Side-chain replacements in a minibinder against a Bacillaceae ABM domain-containing protein

A glutamate projects from a helix of the target, an ABM domain-containing protein from Bacillaceae, placing a negative charge among the largely nonpolar side chains of the binding site. The starting design, a 94-residue minibinder, meets this site with its second and third helices and the loop between them. All structures and binding effects described here are computed estimates that still need to be tested by experiment.

Target sequence: MLIIHAKSFVKPEFKEEYLEKVNVMIAGSRKEEGNVSYSLFQDTENENAFMMVEVWRDAEAVALHEKSDHFVQFVTNAKEFFSAPLELKVFAGEEAKLS

Starting design: NEEEEKLPKRKLEAAFPLVRRAVIVAFLDSPPAKKLLKIHDKLYEELKKYIKENPEAKEGKYTLKEVRELMKKFLRKLGYEDIAKEIEKLEKKQ

Computed backbone of the complex, before any changes:
Amino acid sequence: MLIIHAKSFVKPEFKEEYLEKVNVMIAGSRKEEGNVSYSLFQDTENENAFMMVEVWRDAEAVALHEKSDHFVQFVTNAKEFFSAPLELKVFAGEEAKLS
Amino acid sequence: NEEEEKLPKRKLEAAFPLVRRAVIVAFLDSPPAKKLLKIHDKLYEELKKYIKENPEAKEGKYTLKEVRELMKKFLRKLGYEDIAKEIEKLEKKQ
């Protein structure tokens, strides 16, 4: 599995539009066969900081996601929302069982 | 950069889309990102050819820096030296 953390810092005046646009991307991403999960989280200590937590089955799934209409549409117009560069972290591994 | 070299090595096919994502994110809504999105299939065809010609690469472990160098090589081969140069400029700022 591939896990992506994409942290965004959103300008307050664009937060409502950002959330509207990102929800379209979330809905599209969750329909992809290779998507395990796709969820947006807000930082409790900074209301204008958000993190997308993406889990993909494999690298082919990520490649297909990155050419999807919902991904391309979002990233094409996204720069205006952000007050700082996105922070991207990527991890590879499997879910550990706690039993 | 040196921080990338400290990161765990990964299989090539796992690291390649991540490096591509990082470049797209770094250049959001600019000519390099728009071009990279348009050539998605061509870039992955080059990766598949590379693995076919270098079978050991499929199971090899690579740093993100090594994978980014390979992606720049594919970009140059496809005639997109301009994107490769923009990536190099970004690397120097880090």

The glutamate is target E66, which initially forms salt bridges with binder R20 and R21. Other helical residues of the target, including A63, F71 and V75, offer nonpolar surface, as do L2, L88 and V90 on its strands. Every replacement below is made in the binder.

Round 1. The replacement is E to N at position 13, in the second helix, where the glutamate only grazes target A59. The variant is predicted to bind more weakly than the starting design, which is retained. No reliable bound pose emerges, and so marginal an original contact does not explain the loss.

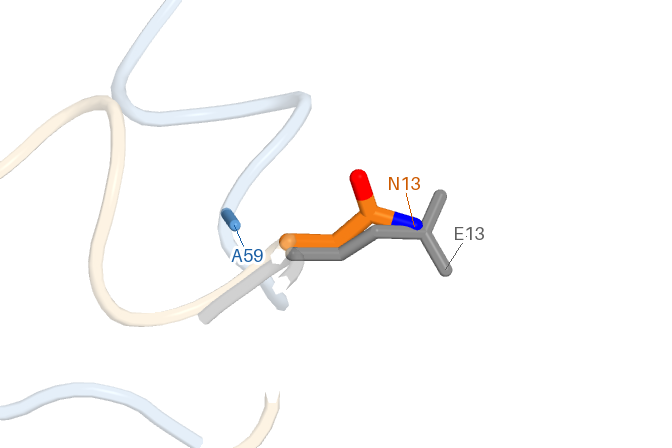
E to N at position 13 near target A59, with the old side chain in gray, the new one in orange and the target residue in blue. Only one of the repeated predictions is pictured each time, with dashes for its possible hydrogen bonds; a bond that most other predictions lack is treated as absent in the text.

Round 2. L to I at position 18 is combined with H to K at position 40. Binder L18, in the second helix, rests against target V90, while H40, in the third, hydrogen-bonds to the backbone of target A63 and lies against target K67. Predicted binding is weaker than for the starting design, and neither replacement is kept. The variant cannot be placed with confidence. A change of shape beside target V90 or loss of the histidine's hydrogen bond could each be responsible.

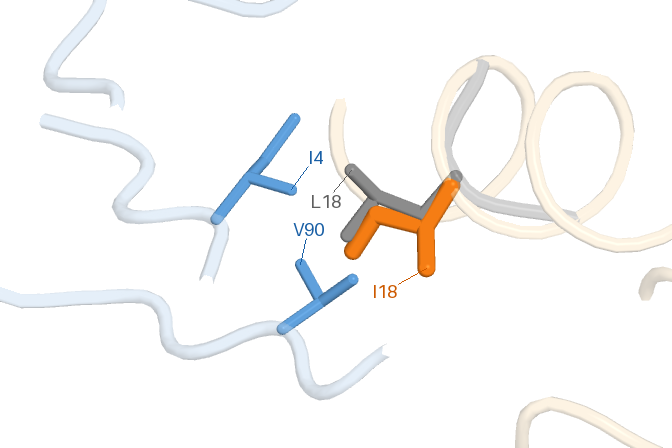
L to I at position 18 near target I4 and V90, with the variant laid onto the earlier design's pose.

Round 3. The second helix receives A to E at position 14 and L to A at position 18. The original alanine barely reaches target A59, and the leucine contacts target V90. This variant is predicted to bind more tightly and becomes the best design so far. Binder E14 now lies against target L2, and A18 keeps the contact with target V90. The longer side chain may add useful packing while the shorter lets the helix settle against the strands, but their contributions cannot be separated.

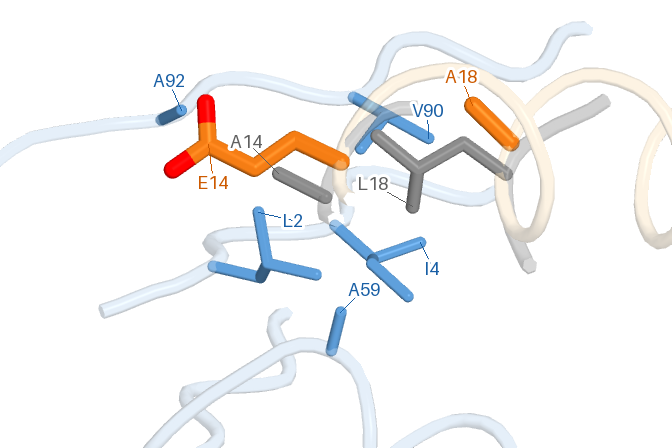
L to A at position 18 and A to E at position 14, with target L2, I4, A59, V90 and A92.

Round 4. L to M at position 37 alters a third-helix leucine that sits against target V72 and V75. The variant is predicted to bind far more weakly than the best design so far and is set aside. It has no dependable pose. Both side chains are nonpolar, which suggests that the branched shape of leucine fits these valines better than a flexible, unbranched methionine.

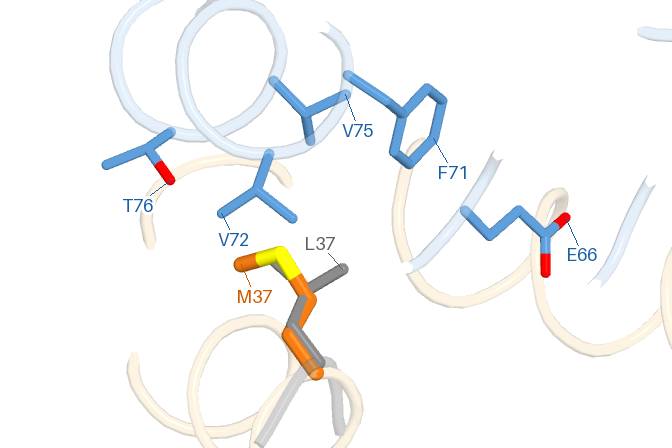
L to M at position 37, with target E66, F71, V72, V75 and T76.

Round 5. The replacement is H to S at position 40, where the histidine hydrogen-bonds to the backbone of target A63 and presses against target A63 and K67. Much weaker binding is predicted, so the histidine stays. No bound arrangement is well defined. Serine can form hydrogen bonds, but it is probably too short to reach the same backbone or to supply the ring's packing.

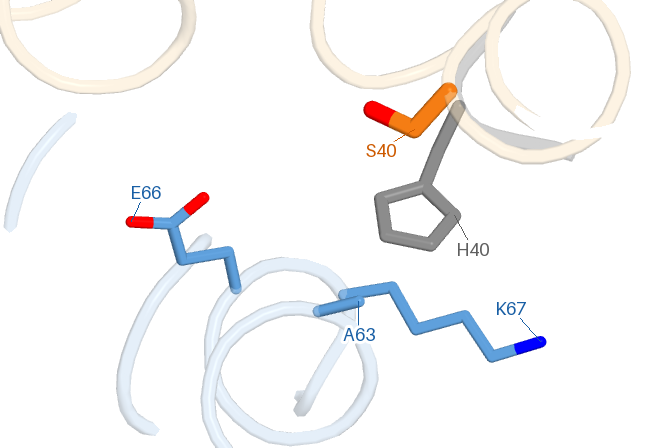
H to S at position 40 near target A63, E66 and K67, with the variant superimposed on the earlier design's pose.

Round 6. E to R at position 14 accompanies R to A at position 21. Binder E14 touches target L2, while R21, also in the second helix, forms salt bridges with target E54 and E66 and lies along target E66, F71 and L88. The double variant is predicted to bind far more weakly and is dropped. Its placement is uncertain. Removing the arginine's salt bridges and packing is a plausible cause, although the charge reversal at position 14 may contribute.

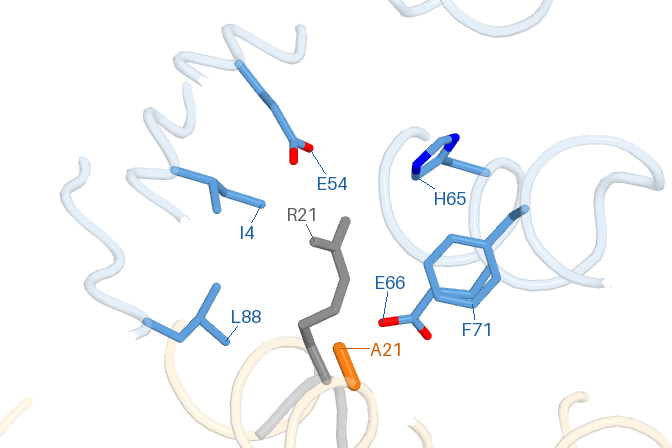
R to A at position 21, with target I4, E54, H65, E66, F71 and L88.

Round 7. R to E at position 21 changes only the arginine that pairs with target E54 and E66. Predicted binding is far weaker than for the best design so far, which stands. The variant yields no convincing pose. A carboxylate here would presumably face repulsion from both target glutamates, in place of the arginine's attraction.

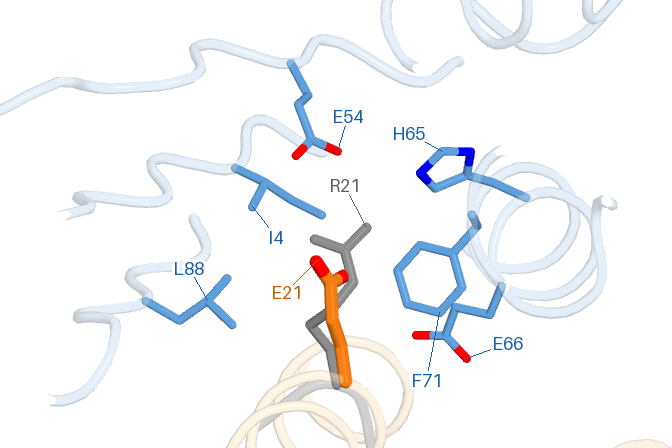
R to E at position 21 among target I4, E54, H65, E66, F71 and L88.

Round 8. R to L at position 21 is paired with M to I at position 71. Binder R21 bridges the target glutamates and touches target F71 and L88, whereas binder M71, in the fifth helix, has no consistent target contact. This variant is predicted to bind much more weakly and is not kept. It too lacks a reliable pose. Leucine offers nonpolar surface but cannot balance the glutamates' charge, a likely explanation, though an effect of position 71 on the binder's fold cannot be excluded.

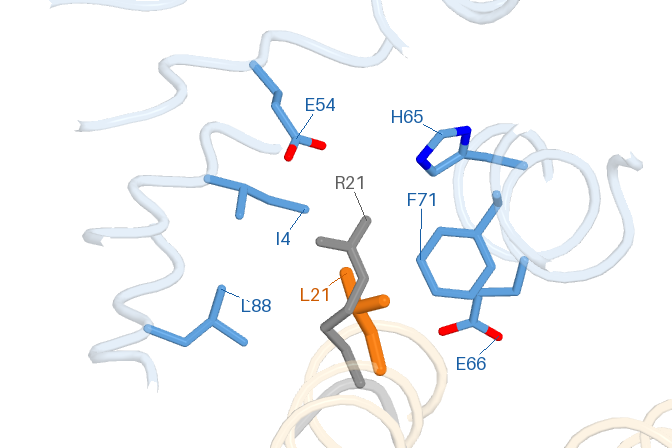
R to L at position 21, shown with target I4, E54, H65, E66, F71 and L88.

Round 9. The replacement is P to Y at position 17, a second-helix residue resting on target V62. The prediction is for far weaker binding, and proline is retained. The complex cannot be modelled confidently, but a broad, rigid aromatic ring may be hard to accommodate where the binder and target helices meet.

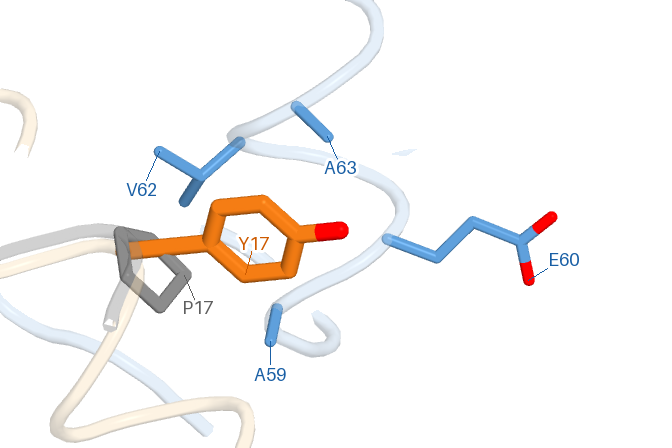
P to Y at position 17, with target A59, E60, V62 and A63.

Round 10. R to N at position 20 comes with Y to L at position 44. Binder R20, in the second helix, forms a salt bridge with target E66, and Y44, in the third, leans on target A63. With both replacements, the design is predicted to bind far more weakly, leaving the round 3 variant as the best design so far. No trustworthy pose is available. Both new side chains are shorter and may leave the target helix poorly covered, but neither can be singled out.

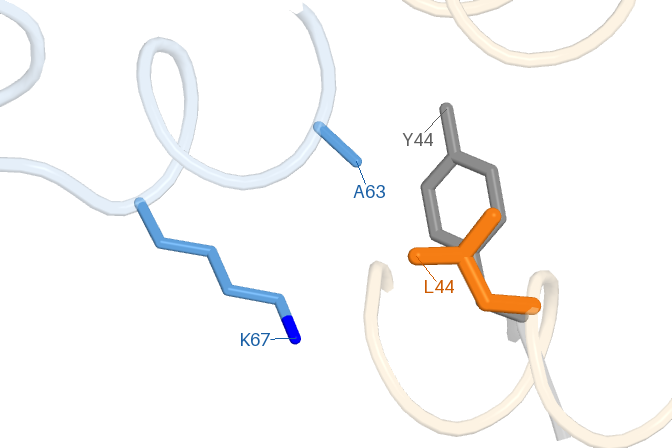
Y to L at position 44, with target A63 and K67.

Round 11. R to Y at position 20 is combined with D to G at position 29. The arginine pairs with target E66, and the aspartate, in the loop after the binder's second helix, touches target T76. The variant is predicted to bind far more tightly, and both replacements are carried forward. Binder Y20 lies against target E66 in place of the salt bridge, while G29 only brushes target V75, T76 and K79. The ring may cover the glutamate well, and glycine may relax the loop or spare it the cost of partly burying a charge. Either replacement or both could supply the gain.

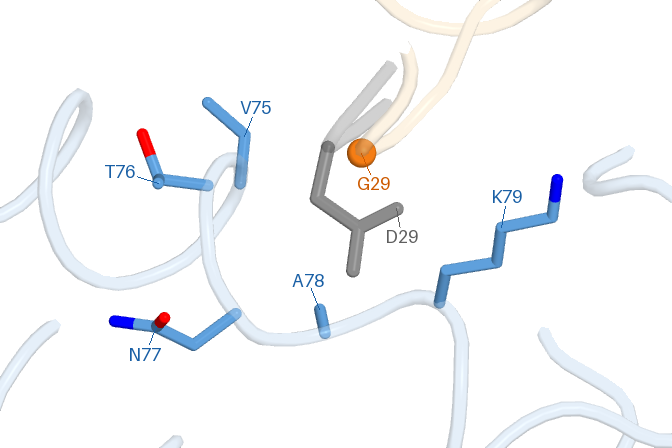
D to G at position 29, with target V75, T76, N77, A78 and K79.

Round 12. Y to F at position 20 changes the ring that lies against target E66. Relative to the round 11 design, predicted binding is much weaker, so tyrosine remains. Binder F20 still touches target E66, and binder Y44 gains a hydrogen bond to that glutamate, but binder R21 and L28 lose their packing against target E66 and K79, respectively. The hydroxyl therefore appears important, perhaps because it suits the polar surroundings, although no direct hydrogen bond from Y20 is seen to explain it.

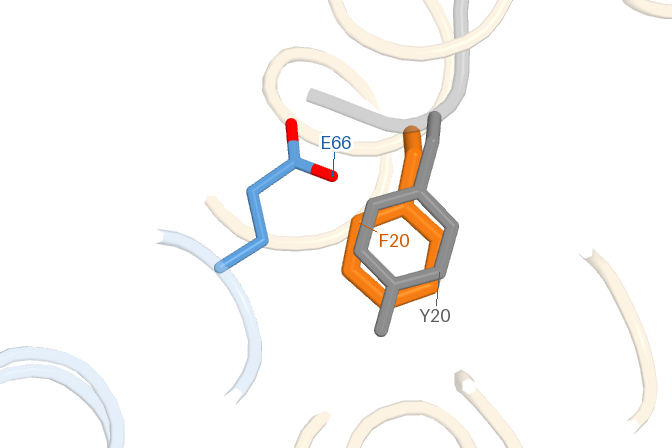
Y to F at position 20 beside target E66.

Round 13. The replacement is R to M at position 10, a loop residue that just reaches target V90. Tighter binding is predicted, making this the best design so far. Binder M10 lightly touches target L2, V90 and A92, while binder P17 loses a contact with target A59. An uncharged side chain probably suits this nonpolar strand surface better than arginine, even without close packing.

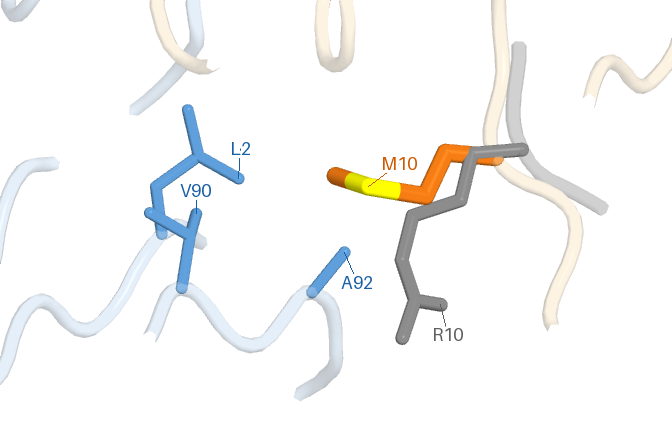
R to M at position 10, with target L2, V90 and A92.

Round 14. The second helix receives P to V at position 17 and V to Y at position 25, where the existing residues contact target V62 and L86, respectively. The variant is predicted to bind about as tightly as the best design so far and is not adopted. Binder V17 meets target A59, V62 and A63, and Y25 meets target F71, L86 and L88. The broader contact brings no net gain, so the replacements may each be neutral or may offset one another.

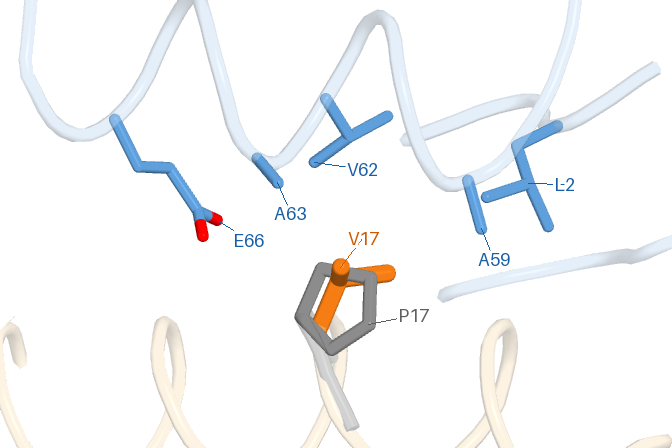
P to V at position 17, with target L2, A59, V62, A63 and E66.

Round 15. M to F at position 10 is paired with L to F at position 28. Binder M10 skims target L2, V90 and A92, while L28, in the loop after the second helix, nestles among target A78, V75, K79 and F82. This variant is predicted to bind far more weakly and is discarded. Binder F10 rests on target A92, and F28 adds target F74 but loses target K79, keeping the leucine's other partners. Binder P17 also regains target A59. One or both rings may disturb how the binder sits, though the contacts do not account for so large a loss.

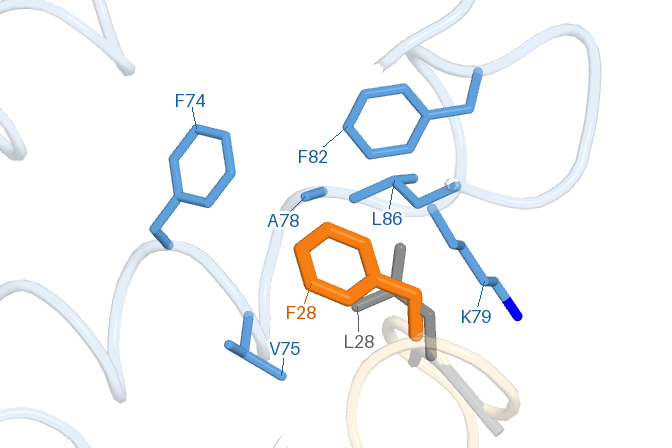
L to F at position 28, with target F74, V75, A78, K79, F82 and L86.

Round 16. The replacement is P to R at position 17, where proline contacts target V62. Predicted binding is essentially unchanged, and proline is kept. Binder R17 lies along target A59, V62 and A63 and forms a salt bridge with target E66. Its flexibility may let it fit where tyrosine apparently does not, while the cost of ordering a long, charged side chain may cancel the added contacts.

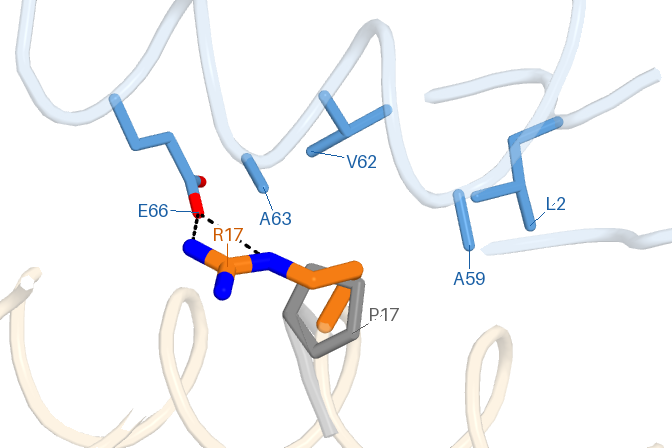
P to R at position 17, with target L2, A59, V62, A63 and E66.

The best design overall is that of round 13, which has a confidently modelled interface and is predicted to bind far more tightly than the start. It carries R to M at position 10, A to E at position 14, L to A at position 18, R to Y at position 20 and D to G at position 29.

Final design: NEEEEKLPKMKLEEAFPAVYRAVIVAFLGSPPAKKLLKIHDKLYEELKKYIKENPEAKEGKYTLKEVRELMKKFLRKLGYEDIAKEIEKLEKKQ

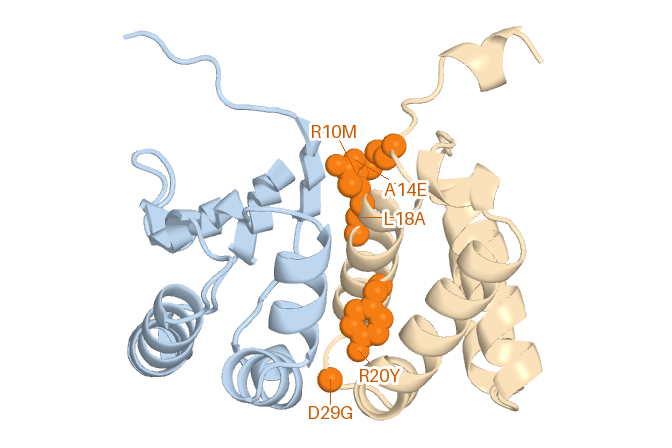
The whole final complex, with the target in pale blue, the binder in pale orange and the side chains that differ from the start as orange spheres.

Around the target's charged residues, the predictions favor arginine at binder position 21, pairing with target E54 and E66, and tyrosine at position 20, complete with its hydroxyl, against target E66. They also favor histidine at position 40, reaching the backbone of target A63. Binder D41 pairs with target K67 and binder Y44 covers target A63, though neither is tested alone.

On the nonpolar surface, the predictions favor leucine at binder position 37, against target F71, V72 and V75, and methionine over arginine at position 10. Binder E14, A18, L28 and G29 are supported only by paired replacements. Position 17 accepts proline or arginine, and valine alongside Y25, so additional contacts need not improve predicted binding. The clearest choices to avoid in the binder are glutamate at 21, phenylalanine at 20, serine at 40, methionine at 37 and tyrosine at 17, with a smaller predicted penalty for asparagine at 13.